Researcher: The target is a DUF1801 domain-containing protein from bacteria: MVKETDTYYLNISEPNRCTLLALRDVILDLDETIIEFLKHKIPCFEYGGKVFCYLWIDKETNKPCILMQEGKKLNHLDLEKTKHKQIEIFRINPNEDLPIKKIISVLNTGLEFLKKE

The starting nanobody, numbered sequentially along its chain, is: QVQLQESGGGLVQPGGSLRLSCAASGFPFELYAMSWVRQAPGEGREWVSYIRSGGFSKHYADSVKGRFTIARDNVKNTLYLLMDSLKSDDTAVYYCARHTYSTKSSQLLEGADVWGQGTQVTVSS

Here is the predicted structure of the unmutated complex.
Amino acid sequence: MVKETDTYYLNISEPNRCTLLALRDVILDLDETIIEFLKHKIPCFEYGGKVFCYLWIDKETNKPCILMQEGKKLNHLDLEKTKHKQIEIFRINPNEDLPIKKIISVLNTGLEFLKKE
Amino acid sequence: QVQLQESGGGLVQPGGSLRLSCAASGFPFELYAMSWVRQAPGEGREWVSYIRSGGFSKHYADSVKGRFTIARDNVKNTLYLLMDSLKSDDTAVYYCARHTYSTKSSQLLEGADVWGQGTQVTVSS
Repeated sequence: MVKETDTYYLNISEPNRCTLLALRDVILDLDETIIEFLKHKIPCFEYGGKVFCYLWIDKETNKPCILMQEGKKLNHLDLEKTKHKQIEIFRINPNEDLPIKKIISVLNTGLEFLKKE
Repeated sequence: QVQLQESGGGLVQPGGSLRLSCAASGFPFELYAMSWVRQAPGEGREWVSYIRSGGFSKHYADSVKGRFTIARDNVKNTLYLLMDSLKSDDTAVYYCARHTYSTKSSQLLEGADVWGQGTQVTVSS
């Protein structure tokens, strides 16, 4: 049975699809209780009933991105500001090796923030 | 039709190496997590290794950590197990198994929904 999130990834062209699937791996591996579903038509990940992050393709740059829901509160050097009051963004170049240490740092910072709430 | 077909087993001396392959067909392979599981004669099944759909998240049983490497090729729909420094205790039938994304680490044996037929690995002097 194909889930809605599976259909999302199947409709993304390479190299972006393989990058998004790798990011999905990293996010789900952080904690067994993280769940994935579509919200706003993109993959959304929740921890303890709270939105943690999203995976997104920026239409203007065609780059995979991690959208951190509480990004403004994290004050993480590798996150870029957006016009949204809370959300900050990590942009990824799908044609290069993933900056895995930075990605894990961003994700762990966000997850630890949610665990305190 | 969903199928998993293992190959690459054989007879090898202690300290030797083997590469197992598992060819997948009939489903979108890149969306599923995969495992290697082994069963020695007269014993229950033992989970060996697990890899998530993107190929980035890899996990190993303590008994094989540092000696075995799991890998996948999502273009060729193939799962691999690279086995180095083989010991007599590694003698078993090796199976590849498919998981949904919701399979918990405590349920890797119970959570598999498709199994291959297995390939025999024998480590003997």

Modeller: All structures and binding effects here are predictions that only experiments could confirm.

Researcher: What does L31→V do in the binder's CDR1, where leucine rests against target D6 and L10?

Modeller: The modelled interaction gets stronger, and this candidate becomes the parent. Valine keeps both contacts, while binder P28 now reaches target V2 and binder E30 reaches target L10. The shorter side chain probably lets the loop settle closer.

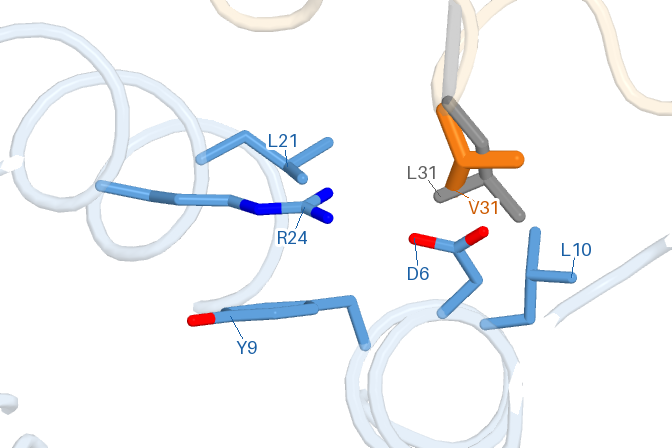
L31→V near target D6 and L10, with the old side chain gray, the new one orange and target residues blue. Throughout, dashed lines are the polar contacts of just the one model drawn; the discussion ignores those that don't recur across predictions.

Researcher: In CDR2, F56 lies against target A22, D25, V26, L98 and I100. What about F56→I?

Modeller: The calculation favors it, so it is carried forward. Isoleucine touches only A22 and D25, keeping the backbone hydrogen bond to D25. The contacts don't explain the gain, though they suggest the ring's wider reach is dispensable.

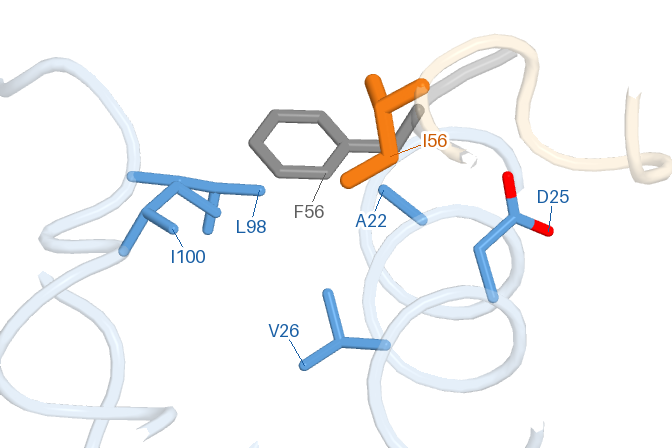
F56→I among target A22, D25, V26, L98 and I100.

Researcher: Binder V31 touches target D6 and L10, and its backbone hydrogen-bonds to R24. How does V31→G fare?

Modeller: It is heavily disfavored by the calculation, and valine stays. No reliable binding arrangement emerges, so there are no contacts to interpret. Glycine may leave a gap beside L10 and make the loop too flexible.

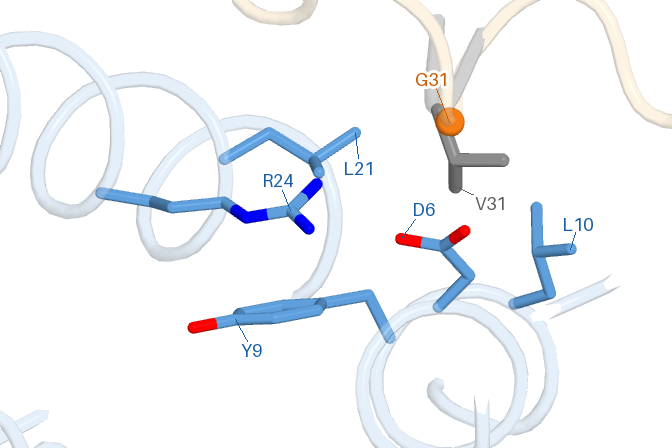
V31→G with target D6, L10 and R24.

Researcher: Suppose S53→Y and H59→Y come together in CDR2. Serine hydrogen-bonds to target R24, and histidine to target D29.

Modeller: The modelled interaction gets much weaker, and neither is kept. Binder Y59 still bonds to D29, but Y53 trades the R24 hydrogen bond for packing and a backbone bond to target D25. Binder R52 also loses its packing against D29. The rings may crowd this polar patch, but neither mutation can be blamed alone.

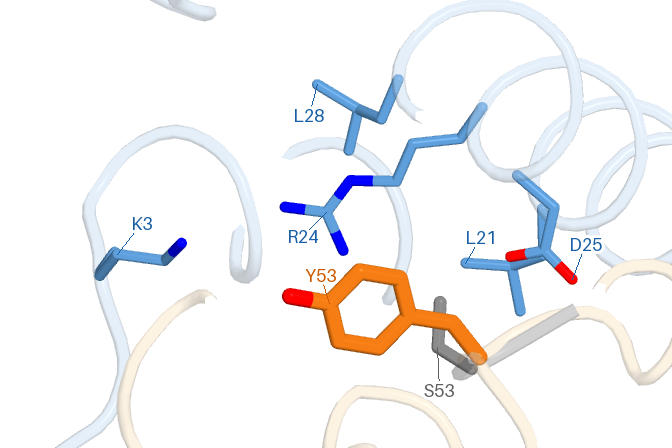
S53→Y beside target R24, D25 and L28.

Researcher: Binder E30 touches target L10 and forms a salt bridge with R17. What happens with E30→L?

Modeller: Predicted binding is essentially unchanged, so the parent keeps glutamate. Leucine sits against both L10 and R17 without the salt bridge. Either that charge pair contributes little, or nonpolar contact makes up for it.

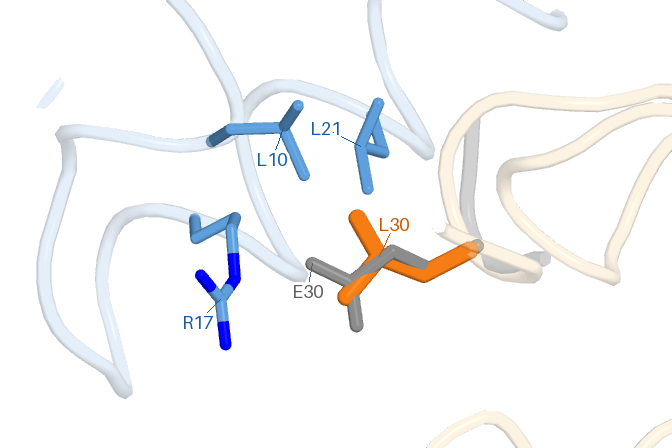
E30→L near target L10, R17 and L21.

Researcher: And G55→P, where the CDR2 backbone hydrogen-bonds to target D25?

Modeller: This candidate is disfavored by the calculation and set aside. Proline makes no consistent contact with the target, and binder R52 loses packing against target L28 and D29. Proline has no backbone amide hydrogen to donate and restricts the turn's shape, either of which could explain the loss.

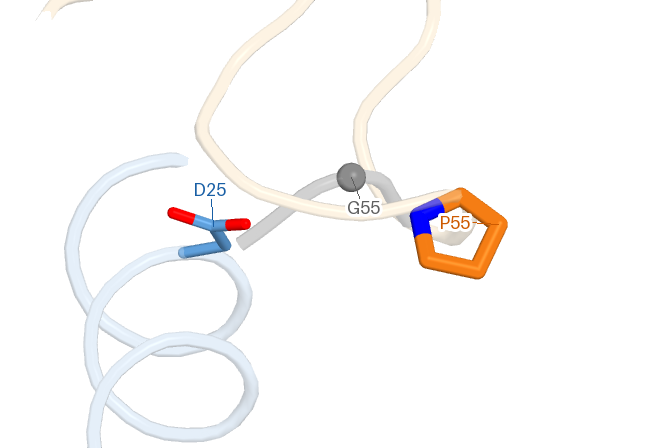
G55→P beside target D25.

Researcher: The binder's P28, in CDR1, meets target V2 and L10. What does P28→A change?

Modeller: The modelled interaction weakens, so proline remains. Alanine still touches L10 but no longer reaches V2. The proline ring probably supplies useful nonpolar surface and may also steady the loop.

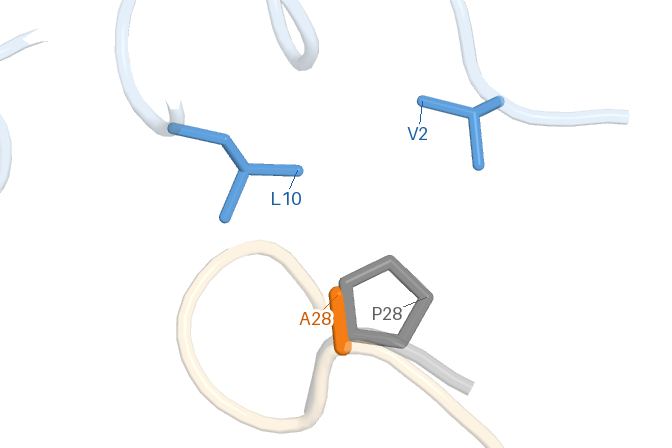
P28→A with target V2 and L10.

Researcher: Binder S57 lies against target D25, bonds to it through the backbone, and hydrogen-bonds to D29. How about S57→T?

Modeller: The calculation strongly disfavors it, and the parent stands. Threonine bonds to the backbone of D25 and touches D29 without hydrogen-bonding to it. Binder R52 also loses its salt bridge with D29. The added methyl group seems to disturb the polar network around that aspartate.

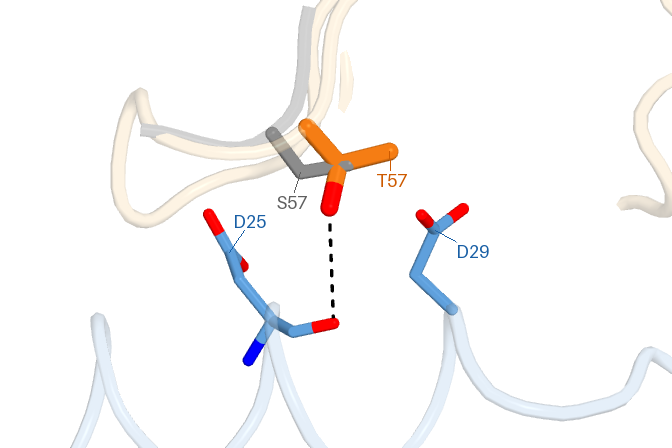
S57→T beside target D25 and D29.

Researcher: What if V31→R is paired with S57→N? That changes the valine at target D6 and L10 and the serine at target D25 and D29.

Modeller: The modelled interaction is far weaker, and both are dropped. The nanobody docks differently, with its R31 against target C18, A22 and L98 and hydrogen-bonded to T19 and the backbones of P94 and E96. Binder N57 only grazes D29. A long, charged residue may not fit valine's site, although both mutations could contribute.

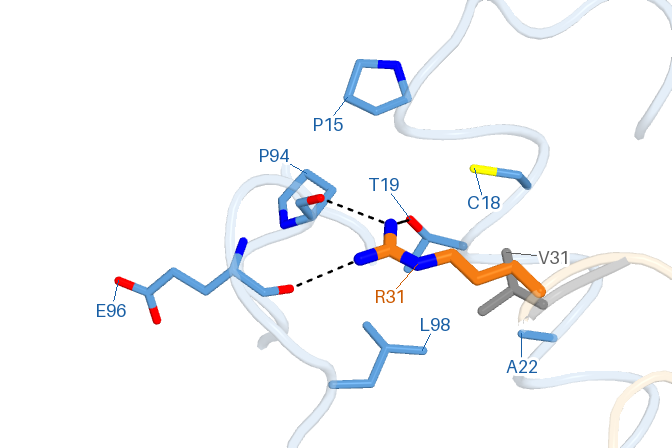
V31→R near target C18, T19, A22 and L98, with the old binder superimposed on the new pose.

Researcher: Consider E30→I with Y101→E. Binder E30 has its contact with target L10 and salt bridge to R17, while Y101, in CDR3, just brushes target K3.

Modeller: The modelled interaction gets much stronger, making this the new parent. Binder I30 rests on L10 and R17, E101 lies along target R24 and L28, and binder S102 gains a hydrogen bond to K3. Glutamate may suit the positive surroundings of R24 and K3 despite sitting near the target's negative D25. The neutral result for leucine at 30 hints that position 101 matters, but neither mutation is isolated here.

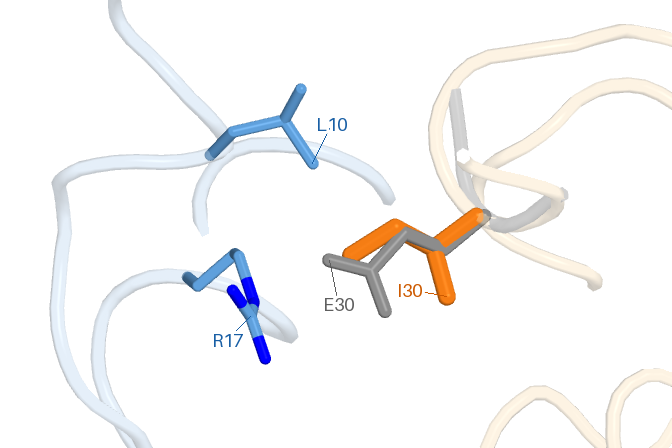
E30→I against target L10 and R17.

Researcher: With binder E101 now against target R24 and L28 and close to D25, what does E101→R do?

Modeller: It is sharply disfavored by the calculation, so glutamate stays. Arginine loses those contacts and scarcely reaches target K3, and binder S102 no longer bonds to K3. Repulsion from R24 and K3, or sheer length, may outweigh any attraction to D25.

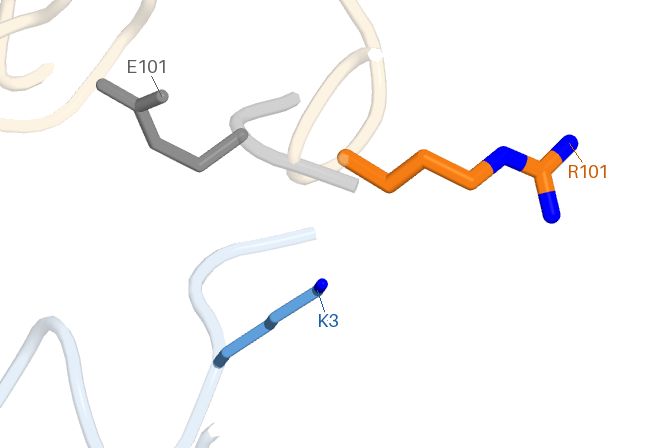
E101→R near target K3, with the old binder superimposed on the new pose.

Researcher: How does S57→E compare with the serine that bonds to target D25 and D29?

Modeller: The modelled interaction is weaker, and the mutation is not kept. Glutamate retains the backbone bond to D25 and touches target D25, V26 and D29. However, it replaces the hydrogen bond to D29 with a nearby like charge, which probably costs more than the added packing returns.

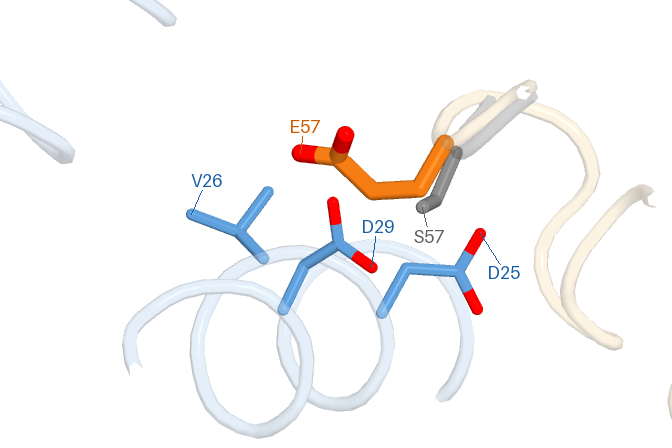
S57→E with target D25, V26 and D29.

Researcher: Take S57→L together with E101→Q, changing that same serine and the glutamate against target R24 and L28.

Modeller: The calculation disfavors the pair by a wide margin, leaving the parent in place. Leucine touches target D25 and D29 without hydrogen bonds, and glutamine keeps only R24. Binder I56 loses its backbone bond to D25, and binder R52 loses packing on L28 and D29. A nonpolar group disrupting CDR2 is a plausible cause, though the effects aren't separated.

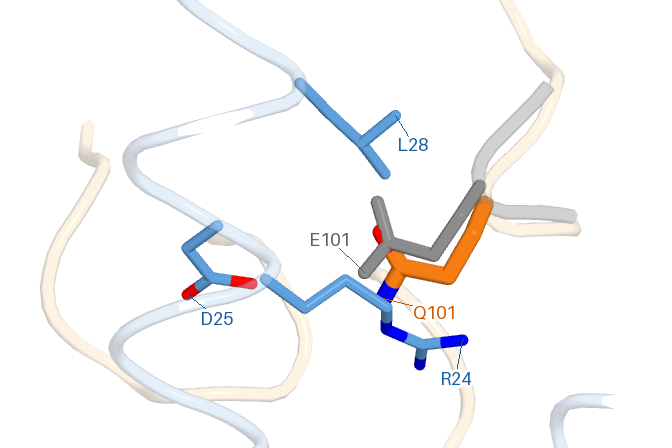
E101→Q, made alongside S57→L, near target R24, D25 and L28.

Researcher: And E101→Q with S105→R? In CDR3, S105 hydrogen-bonds to target E32 through both backbone and side chain.

Modeller: The modelled interaction stays about level, and the parent is retained. Glutamine again touches only target R24, while arginine keeps just the backbone bond to E32. Unless the mutations offset each other, position 101 doesn't require a negative charge. That also points toward leucine as the main problem in the previous candidate.

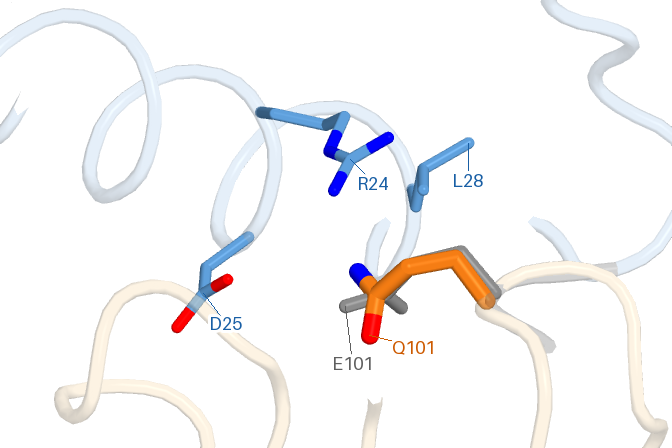
E101→Q, made alongside S105→R, near target R24, D25 and L28.

Researcher: What about S57→N alone, replacing the serine at target D25 and D29 with another polar residue?

Modeller: That weakens the modelled interaction, so serine stays. Asparagine adds a hydrogen bond to D25 but loses the one to D29, and binder G54 loses its backbone bond to D25. The larger side chain may compete with the loop's own backbone for that aspartate.

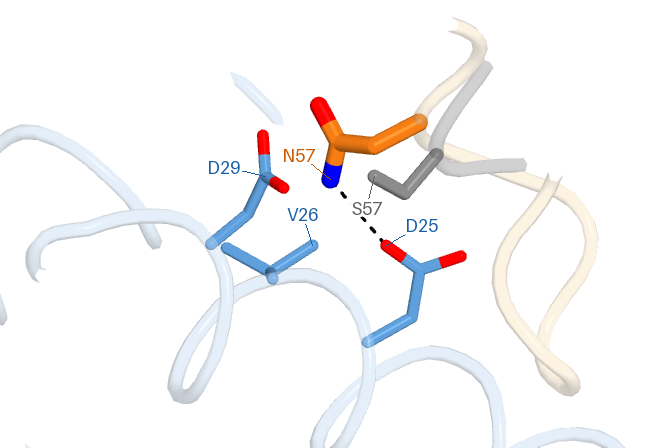
S57→N beside target D25, V26 and D29.

Researcher: Which design comes out best overall?

Modeller: The one carrying E30→I, L31→V, F56→I and Y101→E, whose modelled interaction is much stronger than the starting nanobody's. Its interface is confidently predicted, and its sequence is: QVQLQESGGGLVQPGGSLRLSCAASGFPFIVYAMSWVRQAPGEGREWVSYIRSGGISKHYADSVKGRFTIARDNVKNTLYLLMDSLKSDDTAVYYCARHTESTKSSQLLEGADVWGQGTQVTVSS

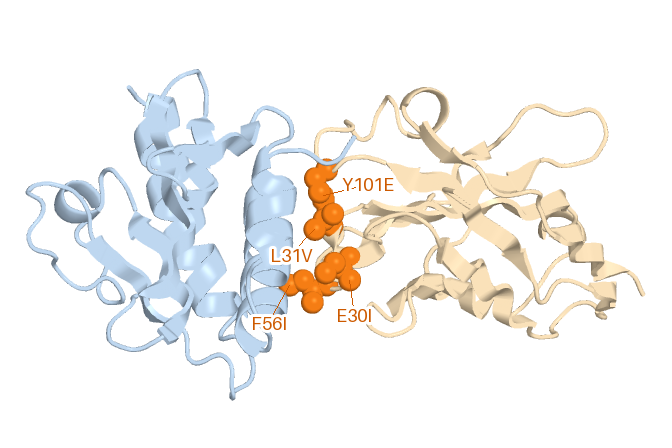
The whole final complex, with the target pale blue, the binder pale orange and side chains that differ from the start as orange spheres.

Researcher: What does this target want from a binder?

Modeller: The predictions favor a CDR2 fitted closely around target D25 and D29. The binder backbone from G54 through S57 bonds to D25, while binder R52, S57 and H59 engage D29. Glycine is preferred to proline at 55, and isoleucine to phenylalanine at 56. At 57, small, polar serine outperforms every replacement tried.

In CDR1, they favor compact nonpolar side chains around target L10: proline at 28, valine at 31 and isoleucine at 30, where a salt bridge appears optional. In CDR3, they favor glutamate at 101 against target R24, with glutamine apparently tolerated, while binder S102 and S105 bond to target K3 and E32, respectively.

The calculations argue against glycine at 31, alanine at 28, arginine at 101 and paired tyrosines at 53 and 59. Arginine at 31 is also suspect, though it appears only in combination. Extra contacts seem to be worth little when they disturb the hydrogen bonds around the target's aspartates.